# Shaping a nanobody against a bacterial DUF5679 protein

The target was a bacterial DUF5679 domain-containing protein.

Target sequence: MAILNFPEFTRDSDEFWAAIPMQYREQILSNVFCSRCREAVEIVDYSDAIIKGDLLLKGKCATCGHDVARLVEGS

Starting nanobody, numbered sequentially rather than by an antibody scheme: QVQLVETGGGLVQPGGSLRLSCTASGFSVGLADLHWVRQAPGKGLEWLSGINSFIDNTFYADSVKGRFTISRDNAKNTLYLQMNSLQPDDTAVYFCAKLRVGFTGEEEYYWGQGTQVTVSS

Modelled complex:
Amino acid sequence: MAILNFPEFTRDSDEFWAAIPMQYREQILSNVFCSRCREAVEIVDYSDAIIKGDLLLKGKCATCGHDVARLVEGS
Amino acid sequence: QVQLVETGGGLVQPGGSLRLSCTASGFSVGLADLHWVRQAPGKGLEWLSGINSFIDNTFYADSVKGRFTISRDNAKNTLYLQMNSLQPDDTAVYFCAKLRVGFTGEEEYYWGQGTQVTVSS
Repeated sequence: MAILNFPEFTRDSDEFWAAIPMQYREQILSNVFCSRCREAVEIVDYSDAIIKGDLLLKGKCATCGHDVARLVEGS
Repeated sequence: QVQLVETGGGLVQPGGSLRLSCTASGFSVGLADLHWVRQAPGKGLEWLSGINSFIDNTFYADSVKGRFTISRDNAKNTLYLQMNSLQPDDTAVYFCAKLRVGFTGEEEYYWGQGTQVTVSS
């Protein structure tokens, strides 16, 4: 029973992110808008978190290092 | 359900200012990727400005940079567009839009019904 001993961290964002097929994860990571570069960029050094049932990815622009984020909604 | 309602449009003289409001329901503007878009008569959609509310990154099209300012008020669940130095070619219906990114990377936009801005002497 994974839920009984499932810490919030392991049940939440990391498992949620890992359950997304790799091709879709790549699309999500490579189409993040950077306000400094003013174009879609790859997000690096990112973390994931669950916020109100949605997956928040926060990290850095691979090109310029500016903070970027993307919310992936579960509906 | 997601709903967006734009208000604050109207008639303004060239050089004037106007603040548009977009009141949201069904989601929190502080946890959203939101944009302003306009459609001039007989033209396609033109993206103007965006905000990534969870880190307060703001983005502007070159055509409005320096004149328009996007902002939000989480307590009122409302997005704003402050428009200064308006000119006749800013005449358009202005829409706010919410971006949804799904688990397959698909992007969907939810739109309001728009508010008319007319810049004329």

All structures and binding effects described here were computed, not measured.

## CDR3 and its neighboring loops

With L to E at position 99, in CDR3, the nanobody's predicted hold on the target loosened. The original leucine only grazed the target's E73. A glutamate might have been repelled by that acid, but the variant could not be placed reliably enough to tell. The starting design remained the incumbent, the best design so far.

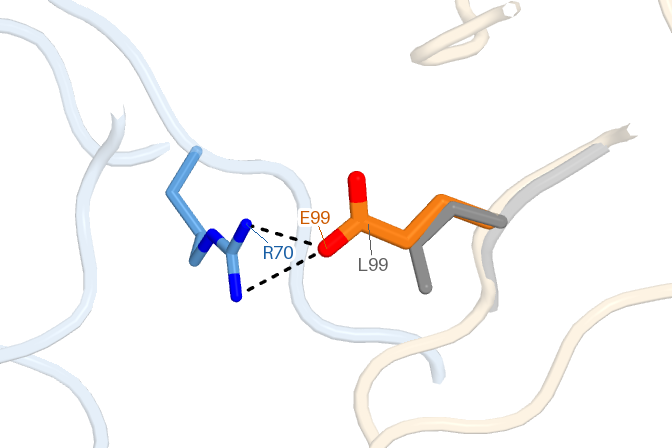
L to E at position 99 near target R70, with the old side chain gray, the new one orange and the target blue. Dashes in these pictures mark polar contacts in a single prediction; the text goes by what most predictions agree on, which may be fewer bonds.

Once V to P at position 101 was in the sequence, predicted affinity fell. This CDR3 valine had rested against target R70 and shared a backbone hydrogen bond with target E73. Proline lacks an amide hydrogen and restricts the backbone, so it may have upset that pairing, though no dependable pose emerged.

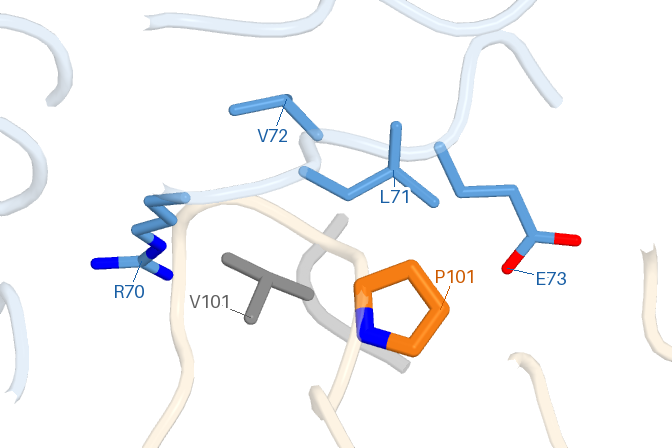
V to P at position 101, with target R70, L71, V72 and E73.

When N to M at position 52, T to E at position 104 and G to N at position 105 were modeled together, the complex was destabilized. In CDR2, N52 had hydrogen-bonded to the backbone of target A69. In CDR3, T104 had leaned on target Y24, and G105 had brushed target Q27 and I28. The new contacts were uncertain, and no single replacement could be blamed.

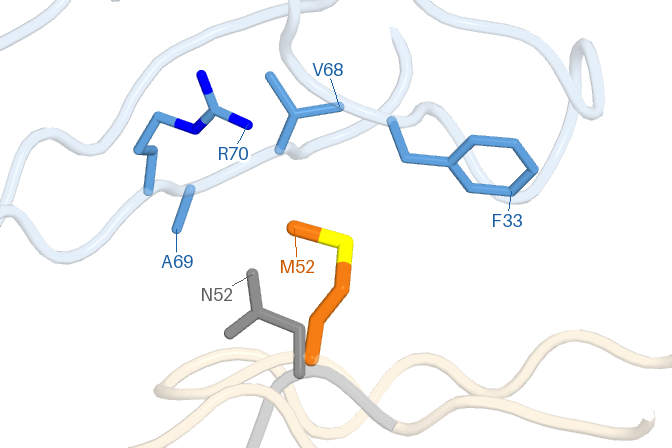
N to M at position 52, overlaid on the incumbent's pose, with target F33, V68, A69 and R70.

With G to Y at position 102, the nanobody was expected to bind less tightly. This CDR3 glycine had sat just within reach of the target's I28, V72 and E73. A large ring may not have fitted there, although the model left its placement unresolved.

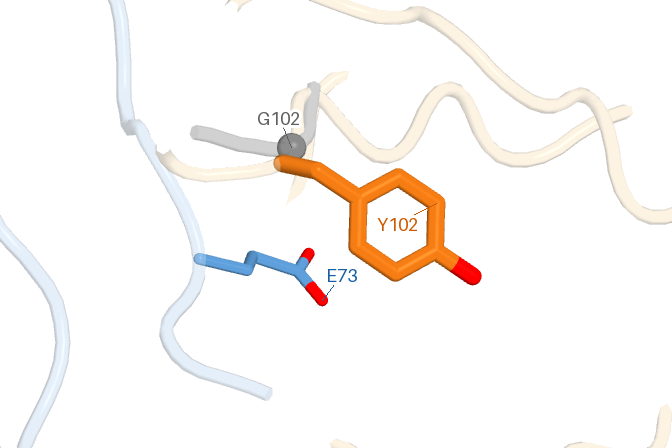
G to Y at position 102, with target E73.

G to S at position 102 loosened the predicted hold as well, again without a trustworthy pose. Since even a small side chain fared worse, the loop may have depended on glycine's backbone freedom, or had no room for a side chain at all.

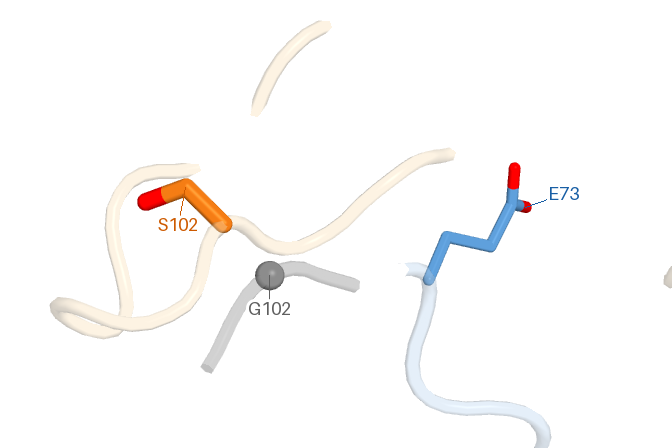
G to S at position 102, overlaid on the incumbent's pose, with target E73.

Once L to Q at position 31 was in CDR1, computed affinity was lower. The leucine had lain against the target's I51 and K52. Polar glutamine was plausibly a poorer partner for an isoleucine and the hydrocarbon stem of a lysine, but its own contacts could not be established.

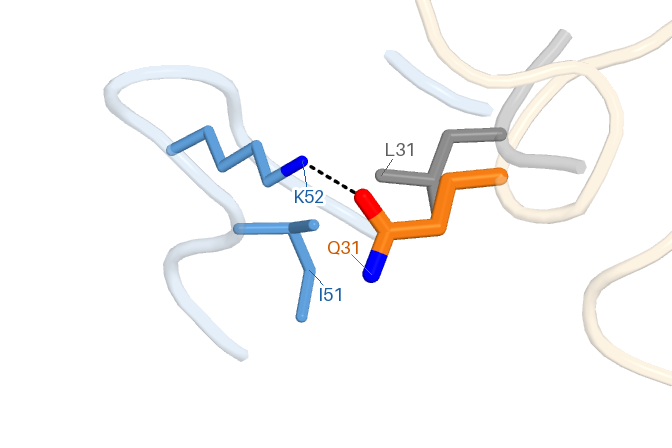
L to Q at position 31, with target I51 and K52.

Modeling D to F at position 33, V to F at position 101 and F to I at position 103 together gave a less stable complex. In CDR1, D33 had no lasting partner. In CDR3, V101 had met target R70 and E73, while F103 had spread across target F16, I20, V72, E73 and G74. Without a credible bound structure, this round could not show which replacement did the harm.

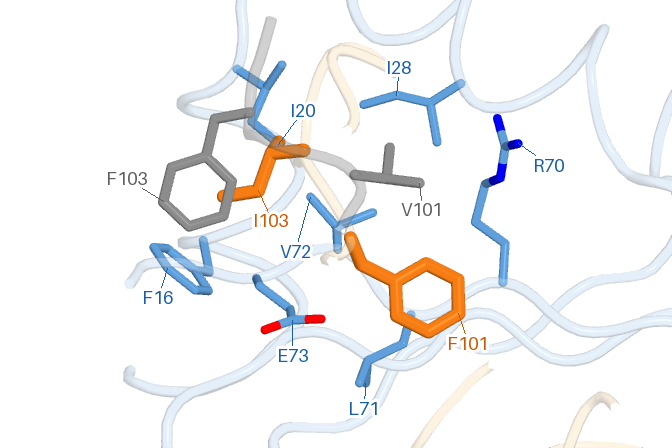
F to I at position 103 and V to F at position 101, overlaid on the incumbent's pose, with target F16, I20, I28 and R70 through E73.

With L to I at position 31, I to L at position 55 and K to G at position 98, binding was expected to weaken. The first two reshaped side chains that had touched the target, L31 at I51 and K52, and CDR2's I55 along D67, V68 and A69. The third removed a CDR3 salt bridge to target E73. Their effects could not be separated, and the variant's position on the target was unclear. The starting design was still the incumbent.

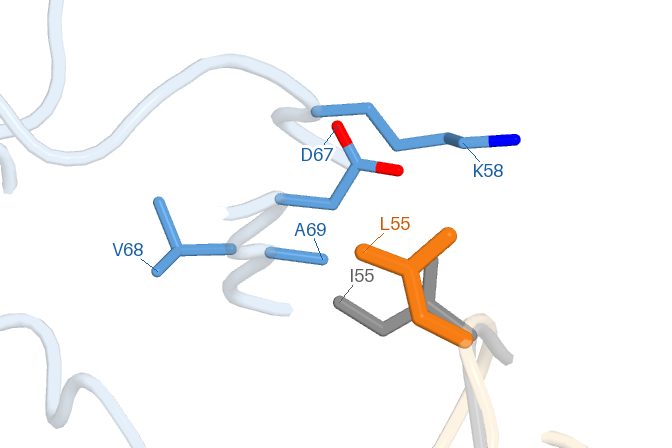
I to L at position 55, overlaid on the incumbent's pose, with target K58, D67, V68 and A69.

With F to I at position 103 alone, the predicted hold tightened greatly, and this variant became the incumbent. Isoleucine kept contact with target F16 and V72 but gave up the ring's other partners. Elsewhere, the nanobody's N57 left target S35, and its R100 lost a hydrogen bond to the backbone of target E73.

Those losses did not explain the gain, though a compact, branched side chain may have fitted this hydrophobic patch with less strain. The result also suggested that the earlier triple containing I103 had suffered from its other replacements, or from the combination.

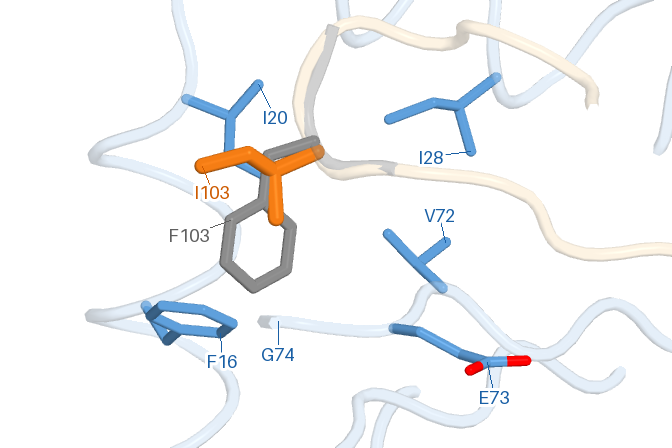
F to I at position 103, with target F16, I20, I28, V72, E73 and G74.

## Polar contacts around the target's H66 and R70

Once N to K at position 57 was added, predicted affinity was far lower. In the incumbent, this CDR2 asparagine rested on target H66 and hydrogen-bonded to the backbone of target D67. Lysine lost both contacts and only skimmed target S35, suggesting that a long, positive side chain was ill suited to this polar spot.

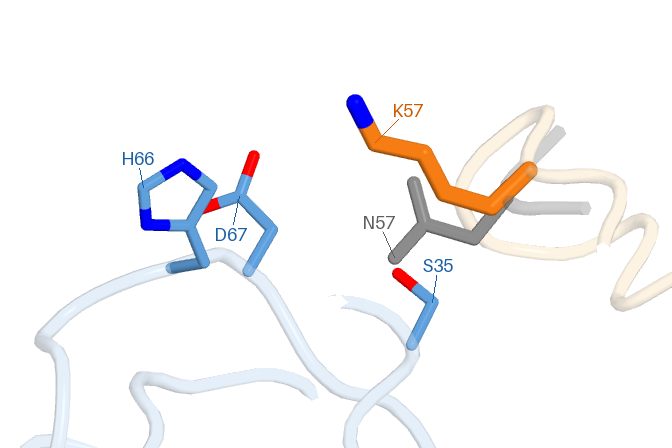
N to K at position 57, with target S35, H66 and D67.

When N to D at position 57, L to E at position 99 and E to V at position 106 were modeled together, the complex was strongly stabilized, and all three were carried forward. The nanobody's D57, short like the asparagine before it, hydrogen-bonded to target S35 and H66. Its E99 formed a salt bridge with target R70, which leucine had only brushed. Position 106, in CDR3, made no consistent contact before or after.

The new polar contacts were plausible contributors, but none could claim the credit alone. E99 had fared worse by itself in the starting design, so either its surroundings mattered or its companions outweighed it.

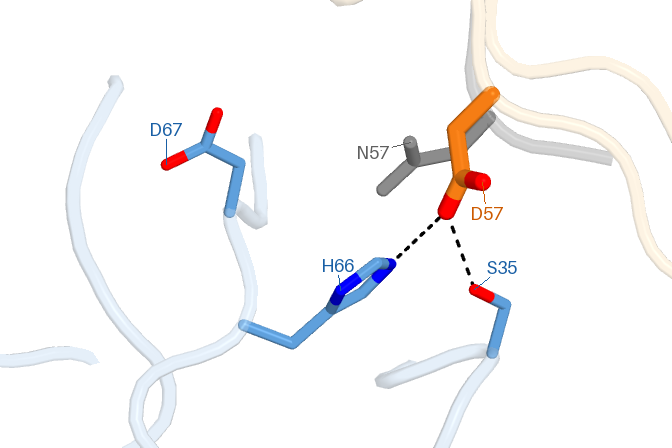
N to D at position 57, with target S35, H66 and D67.

With E to L at position 107, the nanobody was expected to bind about as tightly, and the incumbent stayed. This CDR3 glutamate had made a hydrogen bond to target N31 and a salt bridge to target R70, whereas leucine scarcely reached N31. A new bond from the nanobody's G105 backbone to target N31 may have compensated, while its E99 was still there to pair with the arginine.

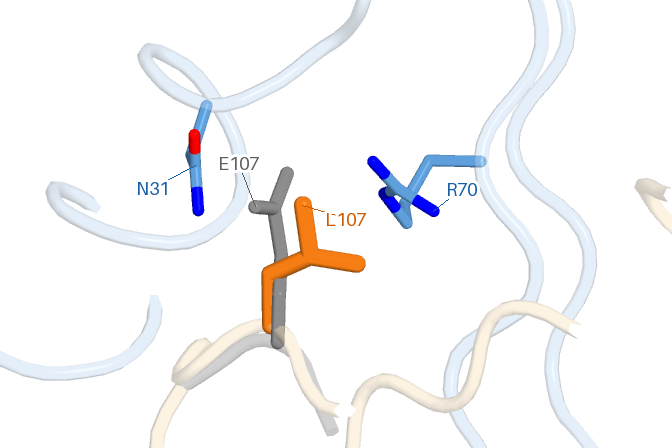
E to L at position 107, with target N31 and R70.

E to S at position 99 left the predicted hold essentially unchanged and was not kept. Serine gave up the salt bridge to target R70, and the nanobody's E107 lost its bond to target N31, but its R100 gained a salt bridge to target E73. Together with the previous round, this suggested that either glutamate could be spared while the other remained.

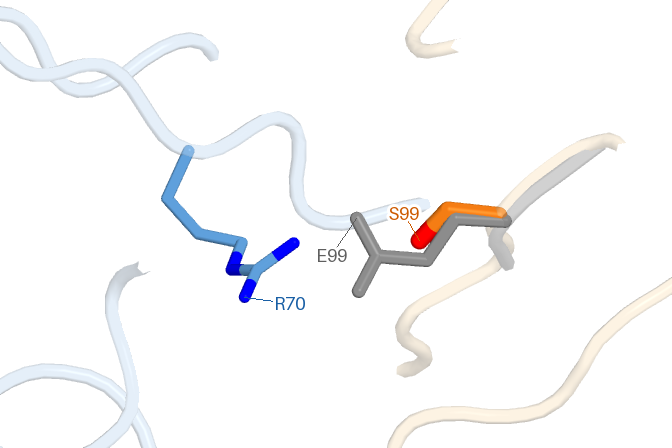
E to S at position 99, with target R70.

## The surface around the target's L56 and A69

Once F to D at position 54 was in CDR2, computed affinity dropped sharply. The ring had covered target L56 and L71. Aspartate still touched L56 and gained a salt bridge to target K58, but it lost L71. The nanobody's N52 also lost its bond to target A69, and its I55 parted from target D67. New polar contacts elsewhere, to target K52, R70 and N31, apparently could not make up for the disturbed CDR2 packing.

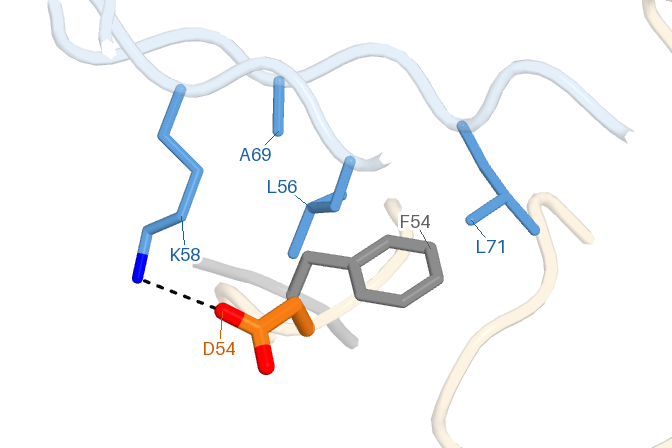
F to D at position 54, with target L56, K58, A69 and L71.

When D to I at position 33 was modeled, the complex was stabilized, giving a new incumbent. This CDR1 position merely traded a glancing contact with target R70 for one with target A69. Elsewhere, the nanobody's R100 gained a salt bridge to target E73, and its G105 backbone bonded to target N31. Its L31 left target I51 and K52, and its E99 let go of target R70. The benefit may have been indirect, as these mixed changes offered no clear explanation.

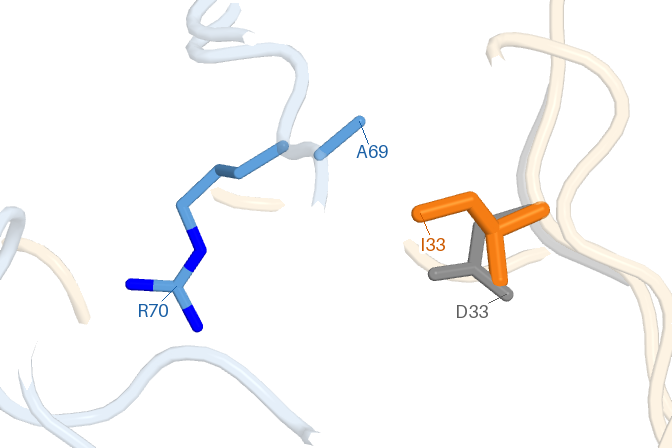
D to I at position 33, with target A69 and R70.

With F to L at position 54, binding was expected to be about as tight, so the incumbent kept its phenylalanine. Leucine preserved the contacts with target L56 and L71 and also reached target A69 and R70. Set beside the aspartate result, this implied that hydrophobic bulk mattered more here than an aromatic ring.

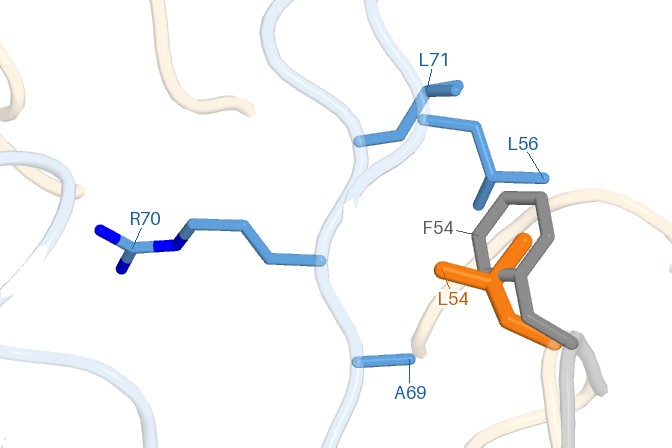
F to L at position 54, with target L56, A69, R70 and L71.

## The base of CDR3

With K to L at position 98, the predicted hold loosened greatly. Lysine had formed a salt bridge with target E73, while leucine found no stable partner, and the nanobody's E108 now sat near that same target acid. Hydrogen bonds from the nanobody's R100 to target S75 and from its G105 to target N31 also vanished, and its I55 shifted from target A69 to K58. Losing the positive charge seemed to unsettle the wider interface.

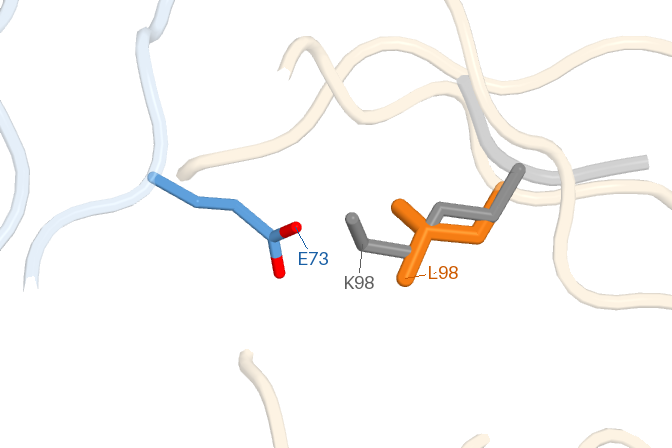
K to L at position 98, with target E73.

Once K to I at position 98 was in the sequence, predicted affinity was again far lower. The same salt bridge and hydrogen bonds disappeared, and fresh contacts elsewhere with target I51 and K58 did not offset them. Two differently shaped hydrophobic residues had fared alike, pointing to the missing charge as the likely cause.

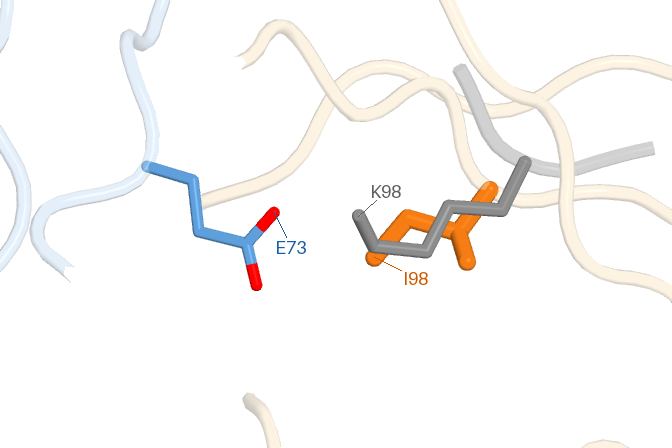
K to I at position 98, with target E73.

## What this target wants from a binder

The best design carried D to I at position 33, N to D at position 57, L to E at position 99, F to I at position 103 and E to V at position 106. It was predicted to bind far better than the start, with a confidently modeled interface.

Final sequence: QVQLVETGGGLVQPGGSLRLSCTASGFSVGLAILHWVRQAPGKGLEWLSGINSFIDDTFYADSVKGRFTISRDNAKNTLYLQMNSLQPDDTAVYFCAKERVGITGVEEYYWGQGTQVTVSS

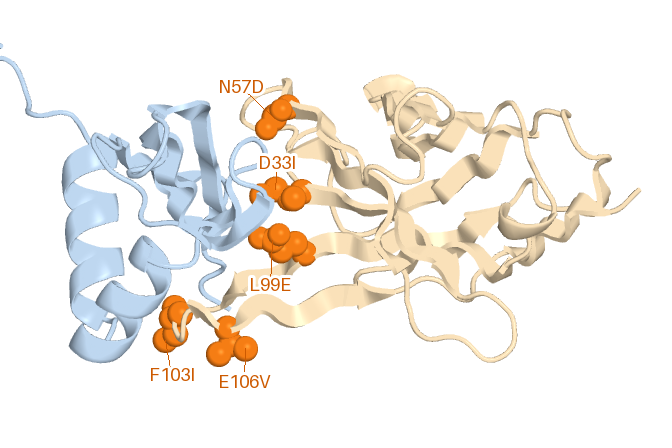
The whole final complex, with the target pale blue, the nanobody pale orange and the side chains that differ from the start as orange spheres.

In CDR3, the predictions favored isoleucine over phenylalanine at position 103, which ended up against target F16 and I20. They also favored lysine at 98, which joined the nanobody's R100 in pairing with target E73, along with valine at 101 and glycine at 102. An acid near target R70 appeared to suit the site, though glutamates at both 99 and 107 seemed unnecessary.

In CDR2, they favored phenylalanine or leucine at 54, against target L56 and L71, and a short polar residue at 57, near target S35 and H66. The nanobody's N52 and I55 held the target's D67 to A69 stretch. Its F59 met target F33 and S35, and its framework D62 paired with target R38, though neither was varied. In CDR1, isoleucine was preferred to aspartate at 33 despite making little contact.

The predictions argued most strongly against aspartate at 54, lysine at 57 and an aliphatic residue in place of lysine at 98. In the starting design, they also disfavored proline at 101, serine or tyrosine at 102 and glutamine at 31.